# Editing a nanobody against a DinI family protein

The target, a DinI family protein from Enterobacterales: MRVEIKIDRRNEKSLPSDGLEQIDRELKKRLNKKYHSTETSTRFATATDIVITGASKDASKVIRKMVEEMFEEADEWLVCEEIEIA

The starting nanobody, numbered sequentially along its chain: QVQLQESGGGLVQAGGSLRLSCKASGIRLVYYISTWYRQAPGKERELVALISIMEAPSTVDSVKGRFTISRDNVQNTVYLEMNNLKPEDTAVYYCNAYLPSKGLNYWGQGTQVTVSS

Modelled complex:
């Protein structure tokens, strides 16, 4: 199966410089806990979207919820550049 | 302590432009859903614009095409660019940050925008 995350290009400055790489890494990690033979990609695009191929309709619903939860939990896995050190 | 500090408000003539800023300290805005709200005297607070990683930047219909929300991770700041301002845009504008995973919700103190006809 393949899961592609498209991030709206207008969000590029709201992410750290390696934001896409970190998103792809976390997506692979979560998918591999539940599915075998997964391919992932993450890129900037003209609109945010989740594109799933090679999965049943039920699996696609589970994956979409997994991606939503992943971003709601971004504070647990997304590492941002240090702005200020106390 | 977590603080959201709005700035950039003021008095402007109809048709003019303003850029509001909301600088955060104590949190990283990238993790949050960032929202601008406004409240005119005698009215309920209403959503104006929203941005997060998953949600494309969006605005309510009444300001669509005139207002643009953006966010800068390095500056830890969310912006509201307001163009072609109208008297009905007169309100106190509030910055909000919400973290769904932890139920954390933070508000700024607001900045006044006044649009004269």
């Amino acid at each position: 199966m393949r899961v592609e995350i498209k991030i709206d290009r207008r969000n590029e400055k709201s992410l750290p410089s390696d934001g896409l790489e970190q998103i792809d890494r976390e997506l692979k990690k979560r998918l591999n806990k539940k599915y075998h033979s997964t391919e992932t990609s993450t890129r900037f695009a003209t609109a945010t979207d989740i594109v799933i191929t090679g999965a049943s309709k039920d699996a696609s619903k589970v994956i979409r919820k997994m991606v939503e939860e992943m971003f709601e939990e971004a504070d647990e896995w997304l590492v941002c550049e240090e702005i200020e050190i106390a | 302590q977590v603080q959201l500090q709005e700035s950039g408000g003021g008095l402007v003539q109809a048709g003019g432009s303003l850029r509001l800023s909301c600088k955060a300290s104590g949190i990283r805005l990238v993790y949050y859903i960032s929202t601008w709200y406004r409240q005119a005297p005698g009215k309920e607070r209403e959503l104006v614009a929203l941005i997060s990683i998953m949600e494309a930047p969006s605005t309510v219909d009444s300001v669509k095409g005139r207002f643009t929300i953006s966010r800068d991770n390095v500056q830890n700041t969310v912006y509201l660019e307001m163009n072609n301002l109208k008297p009905e845009d007169t309100a106190v504008y509030y910055c909000n940050a919400y973290l769904p995973s932890k139920g954390l919700n933070y508000w700024g103190q607001g900045t006044q925008v006044t649009v004269s006809s």

Every structure and binding outcome here comes from prediction, and nothing has been measured.

1. We begin in the binder's CDR2 with A56V, where the alanine rests against target D8. Predicted binding is essentially unchanged. The valine lies against target A47 instead, apparently trading one small contact for another, so the starting design remains our baseline.

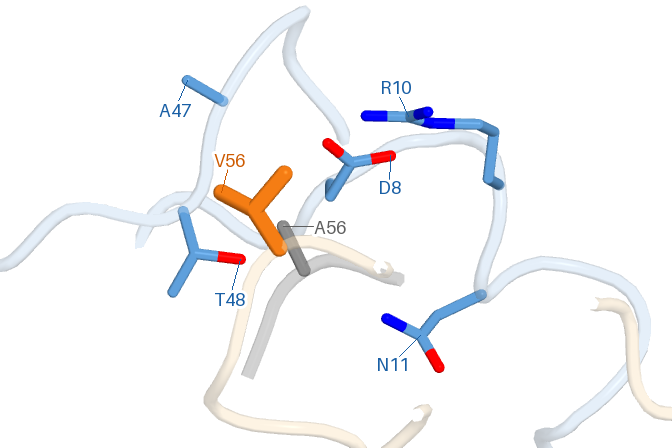
Binder edit A56V near target D8, A47 and T48, with the old side chain in gray, the new one in orange and target residues in blue. These views use one predicted model apiece and draw its polar contacts as dashes; the discussion ignores those that don't recur across predictions.

2. This mutant pairs E55D with A56Q in CDR2. E55 only grazes target N11, and A56 rests on target D8. The pair is predicted to improve binding and becomes the baseline. D55 stays marginal, while Q56 packs against target D8 and A47 and hydrogen-bonds to D8 and the backbone of T48. A polar amide plausibly suits these partners, though we cannot separate the two edits.

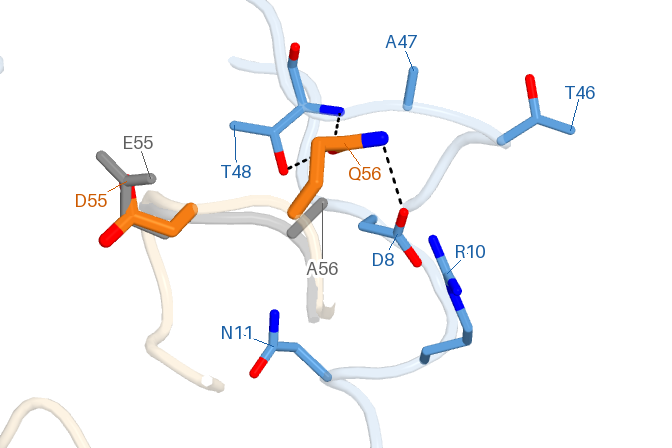
Edits A56Q and E55D with target D8, N11, A47 and T48.

3. Next come Y31H in CDR1 and S101K in CDR3. Y31 lies against target A74, D75, L78 and C80 and hydrogen-bonds to the L78 backbone, while S101 touches target E72 and bonds to its backbone. Predicted binding is sharply reduced, and we drop both edits. No reliable pose emerges, so we cannot tell which is responsible.

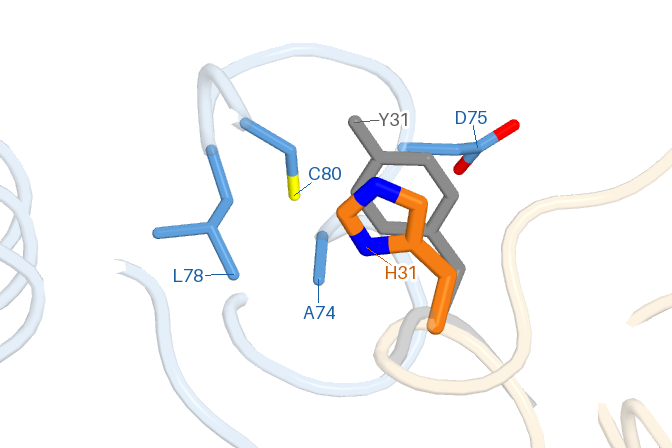
Edit Y31H, laid onto the baseline pose, with target A74, D75, L78 and C80.

4. Now we take Y31H alone, replacing the tyrosine that covers target A74, D75, L78 and C80. This is predicted to impair binding severely, and the baseline stands. Again the complex has no dependable pose. The smaller, more polar ring may cover this patch too poorly in the present background.

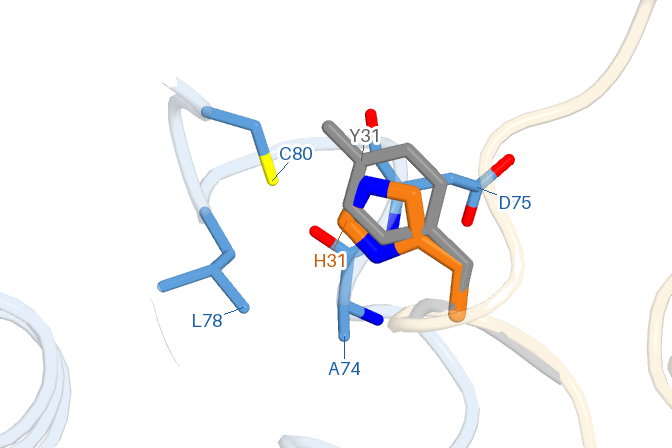
Edit Y31H, superposed on the baseline pose, beside target A74, D75, L78 and C80.

5. Here Y31H comes with Q56N. Besides replacing that same tyrosine, we shorten the glutamine that touches target A47 and bonds to target D8 and T48. Predicted binding is again greatly reduced, so neither edit is kept. The pose is uncertain, and since Y31H alone does as much, we learn little about asparagine.

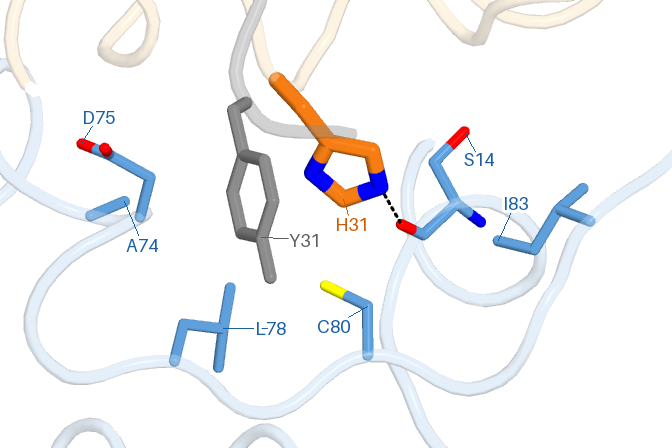
Edit Y31H with target A74, D75, L78 and C80.

6. This mutant combines Y31H with M54L and D55T in CDR2. Y31 covers the patch around target L78, M54 packs against target T48, I50 and F71, and D55 brushes target N11 and T48. Together the edits are predicted to strengthen binding, and all three enter the baseline.

H31 keeps the tyrosine's contacts except target C80, including the backbone hydrogen bond. L54 lies along the target helix at V67, E68 and F71, while T55 remains peripheral. Perhaps leucine's fit, or the loss of a negative charge near an acidic target, settles CDR2 enough to accommodate histidine. No single edit can take the credit, but the effect of Y31H evidently depends on its company.

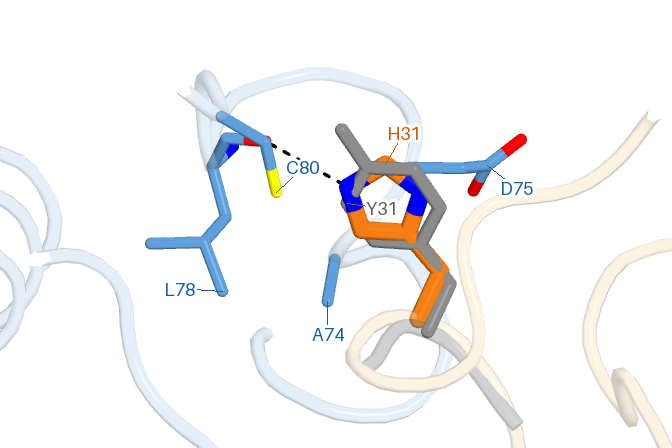
Edit Y31H beside target A74, D75, L78 and C80.

7. In CDR1, R28L replaces an arginine that leans on target C80. Predicted binding is about the same, and we keep the arginine. Leucine touches target C80 and I83, and binder V30 also reaches C80. Nonpolar packing seems an adequate substitute for the positive charge here.

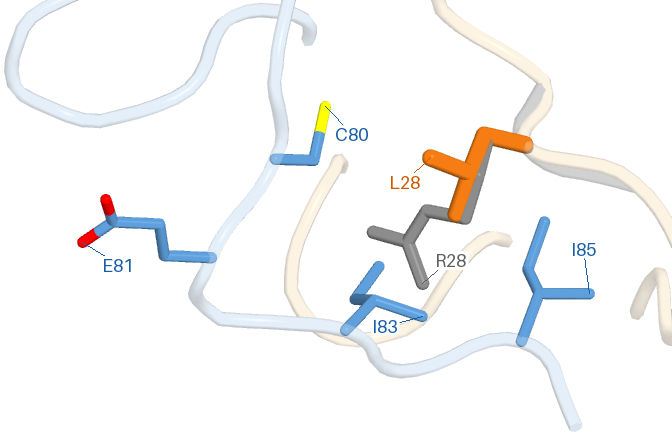
Edit R28L with target C80, E81 and I83.

8. We return to Q56N, this time alone. In the current baseline, Q56 only packs against target A47. Predicted binding is improved, and we carry the edit forward. N56 keeps that contact and hydrogen-bonds to the backbone of target T48. Binder L54 now reaches T48 too, and the backbone of binder T55 bonds to target N11 and T48. The shorter amide probably lets the whole loop sit closer.

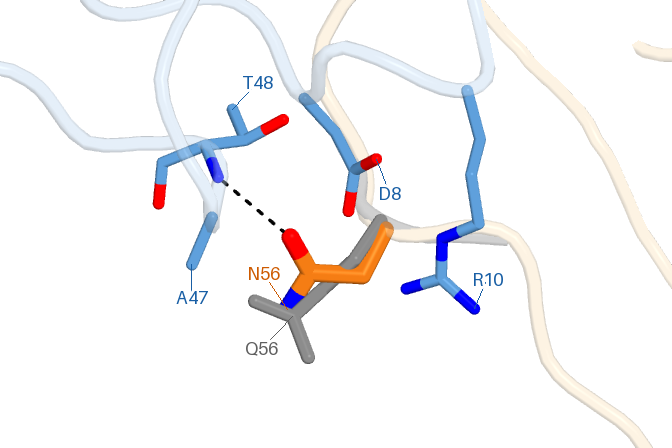
Edit Q56N with target D8, R10, A47 and T48.

9. The edit I53L changes a CDR2 side chain nestled against target I7, L15 and F71. Predicted binding hardly moves, and isoleucine stays. Leucine keeps L15 and F71 but exchanges I7 for N11, and binder T55 loses its bond to N11. This hydrophobic patch appears to accept either shape.

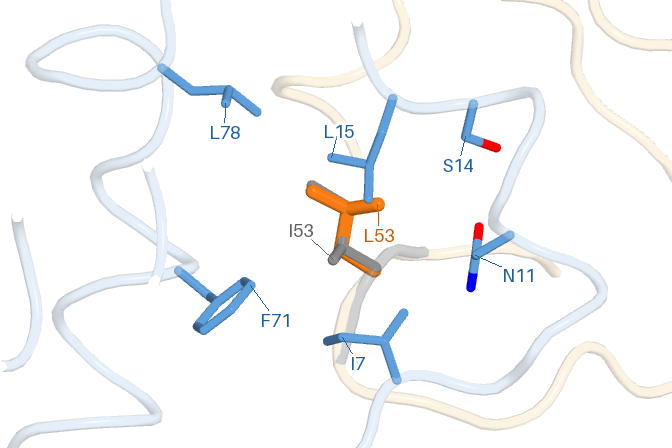
Edit I53L with target I7, N11, L15 and F71.

10. Next door, L54R replaces the leucine that lies against target T48, V67, E68 and F71. It is predicted to weaken binding drastically, and we discard it. The pose shifts, with R54 forming a salt bridge to target D75, and binder I51, I53 and T55 all lose contacts. The largely nonpolar site probably cannot house a charge, and the salt bridge does not compensate.

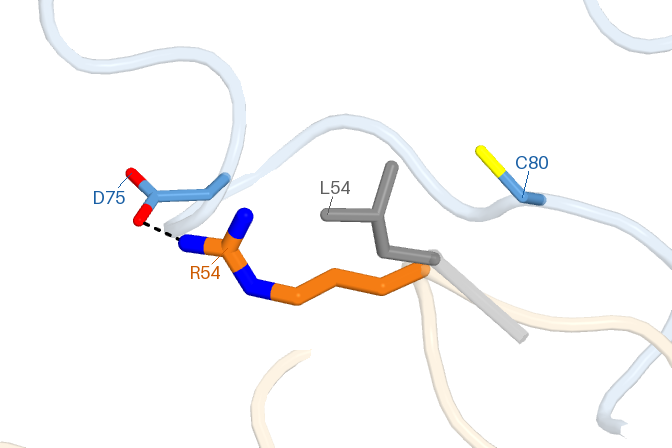
Edit L54R with target D75 and C80.

11. Now we make S52T and I53R in CDR2, with L99P in CDR3. The S52 backbone bonds to target N11, I53 packs against target I7, L15 and F71, and L99 touches target D75. Predicted binding is heavily reduced, and the baseline stays. The binder adopts a different pose, where none of the new residues holds a lasting contact. Arginine in a hydrophobic patch is a natural suspect, but proline could also distort CDR3, and no edit is isolated.

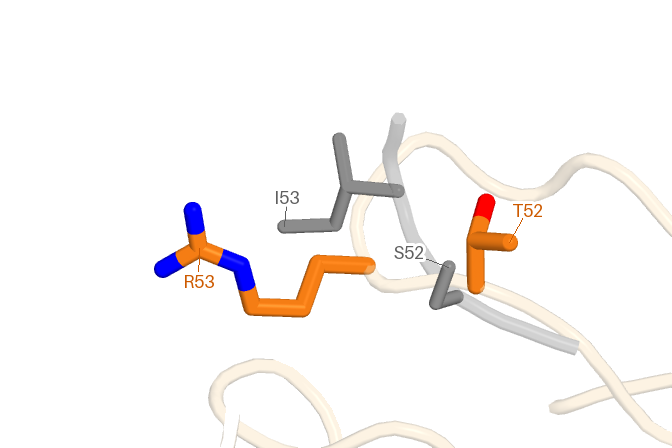
Close-up of binder edits I53R and S52T.

12. This mutant joins G26L in CDR1 with P57R in CDR2. G26 has no regular target partner, whereas P57 rests against target D8 and R10. The combination is predicted to impair binding greatly and is set aside. There is no trustworthy pose to read. Losing proline may loosen the loop, and arginine may repel target R10, but either edit could be the cause.

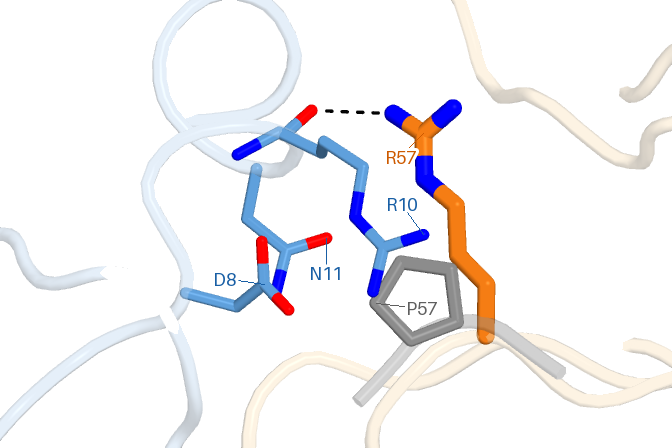
Edit P57R with target D8, R10 and N11.

13. With I51V we trim a CDR2 side chain that packs against target N11. This is predicted to weaken binding, so we retain isoleucine. Valine scarcely reaches N11. Binder I53 loses target I7, binder T55 loses its bond to target T48, and framework R71 loses its backbone pairing with target S14. That one extra carbon seems to help position the surrounding interface.

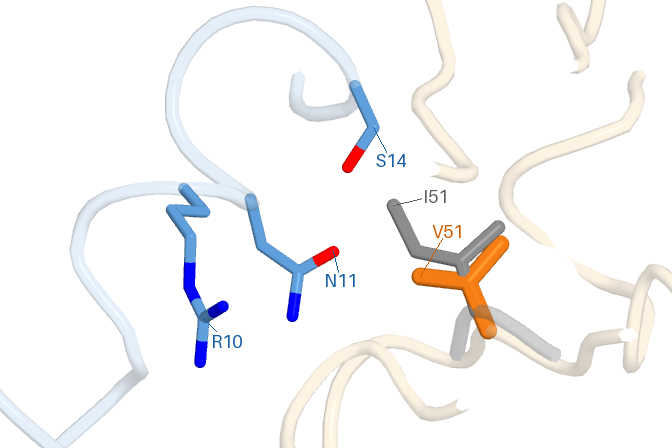
Edit I51V with target R10, N11 and S14.

14. L54M restores the original methionine where leucine touches target T48, V67, E68 and F71. Predicted binding is effectively unchanged, and leucine remains. Methionine keeps T48 and F71 and reaches target I5 and I50 in place of V67 and E68, while binder I53 loses target I7. Set beside the arginine mutant, this suggests that hydrophobic character matters more than exact shape.

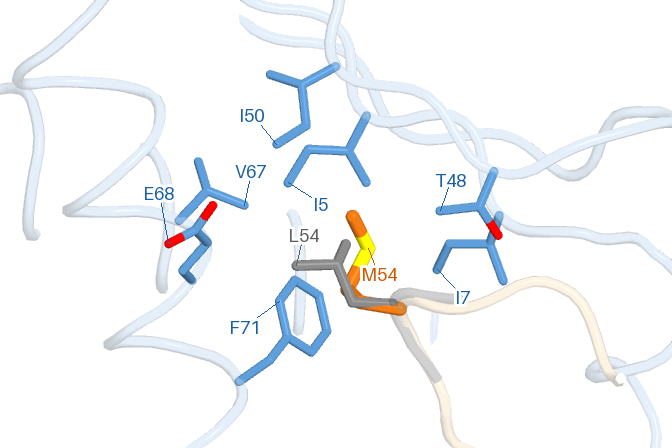
Edit L54M with target I5, T48, I50, V67, E68 and F71.

15. Now G26L comes alone, at a glycine with no consistent target contact. Predicted binding stays level, and we keep the baseline. Leucine finds no stable partner either. This points to P57R as the likelier cause of the loss in mutant 12.

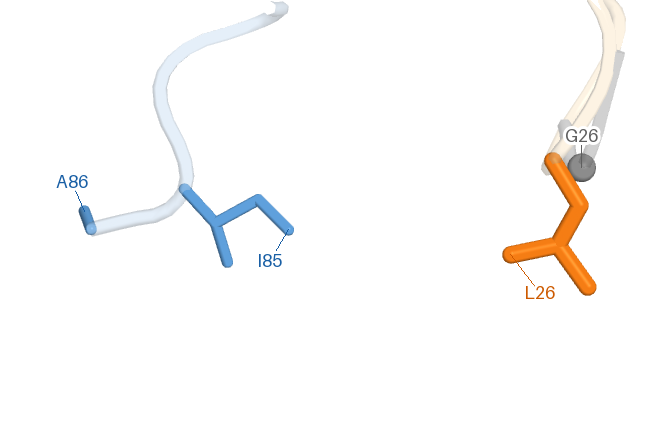
Edit G26L with target I85 and A86.

16. R28D reverses the charge of the arginine that touches target C80 and, in this baseline, hydrogen-bonds to the backbone of target E81. Predicted binding is reduced, and arginine stays. Aspartate keeps the C80 contact but loses the bond. Since leucine was tolerated in an earlier baseline, the likelier problem is a negative charge beside target E81 and E82.

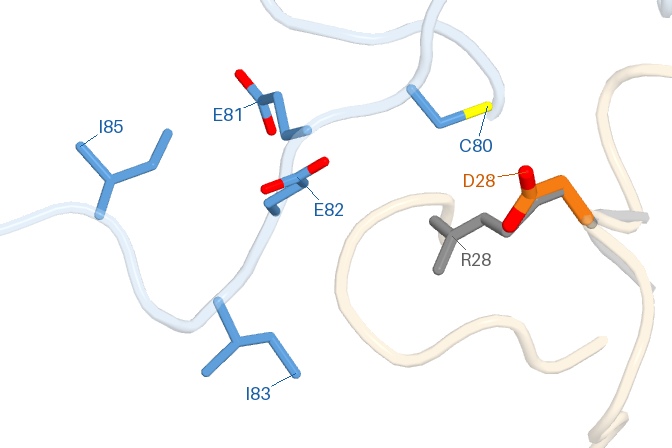
Edit R28D with target C80, E81, E82 and I83.

17. G26N puts a polar side chain in place of the CDR1 glycine, which makes no lasting contact. Predicted binding is unchanged for practical purposes, and glycine stays. Like leucine, asparagine gains no regular partner, so this position seems to lie outside the working interface.

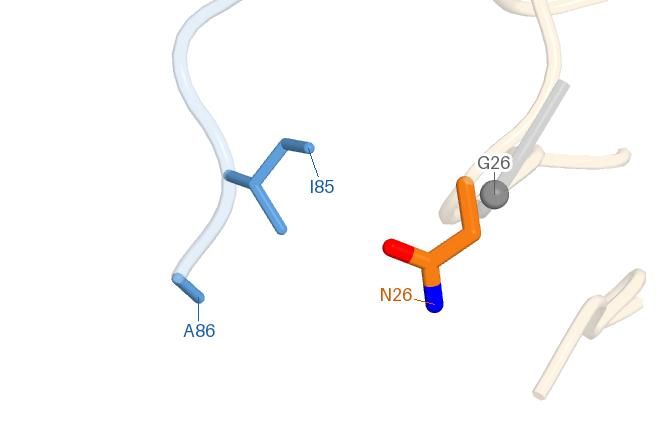
Edit G26N with target I85 and A86.

The best design overall is mutant 8, which differs from the start by Y31H, M54L, E55T and A56N. Its modelled interface is confident, and it is predicted to bind far better than the starting nanobody.

Its sequence is: QVQLQESGGGLVQAGGSLRLSCKASGIRLVHYISTWYRQAPGKERELVALISILTNPSTVDSVKGRFTISRDNVQNTVYLEMNNLKPEDTAVYYCNAYLPSKGLNYWGQGTQVTVSS

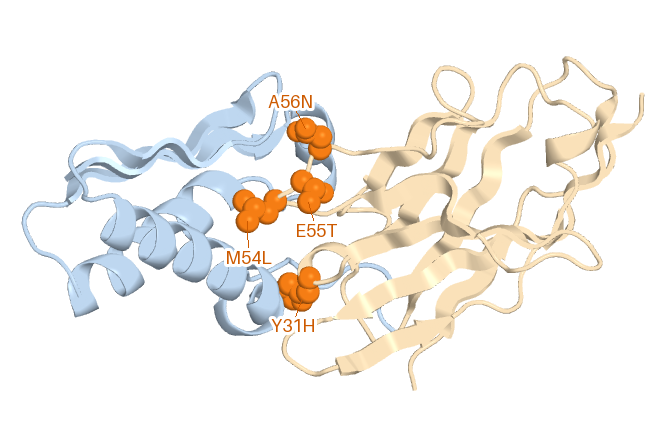
The final complex, with the target in pale blue, the binder in pale orange and the side chains that differ from the start as orange spheres.

So what does this target want? The predictions favor a hydrophobic center in CDR2: isoleucine or leucine at binder position 53, and leucine or methionine at 54, both against target F71 and its neighbors. Around that center they favor isoleucine over valine at 51, against target N11, and a short amide at 56, bonding to the target T48 backbone. Threonine at 55 bonds through its own backbone, and proline at 57 is probably worth keeping.

In CDR1, they favor a ring at 31 that bonds to the target L78 backbone, with histidine succeeding only in designs that also carry L54 and T55. Position 28 accepts arginine or leucine, and 26 tolerates both substitutions tried. The model also places CDR3 residues 99 to 102 against target E72, E73, D75 and E76, and pairs framework R71 and N73 with the target backbone at S14 and K13, though no single edit tests these.

The predictions argue against arginine at 54, probably also at 53 and 57, and against aspartate at 28. They also caution against judging an edit in only one background.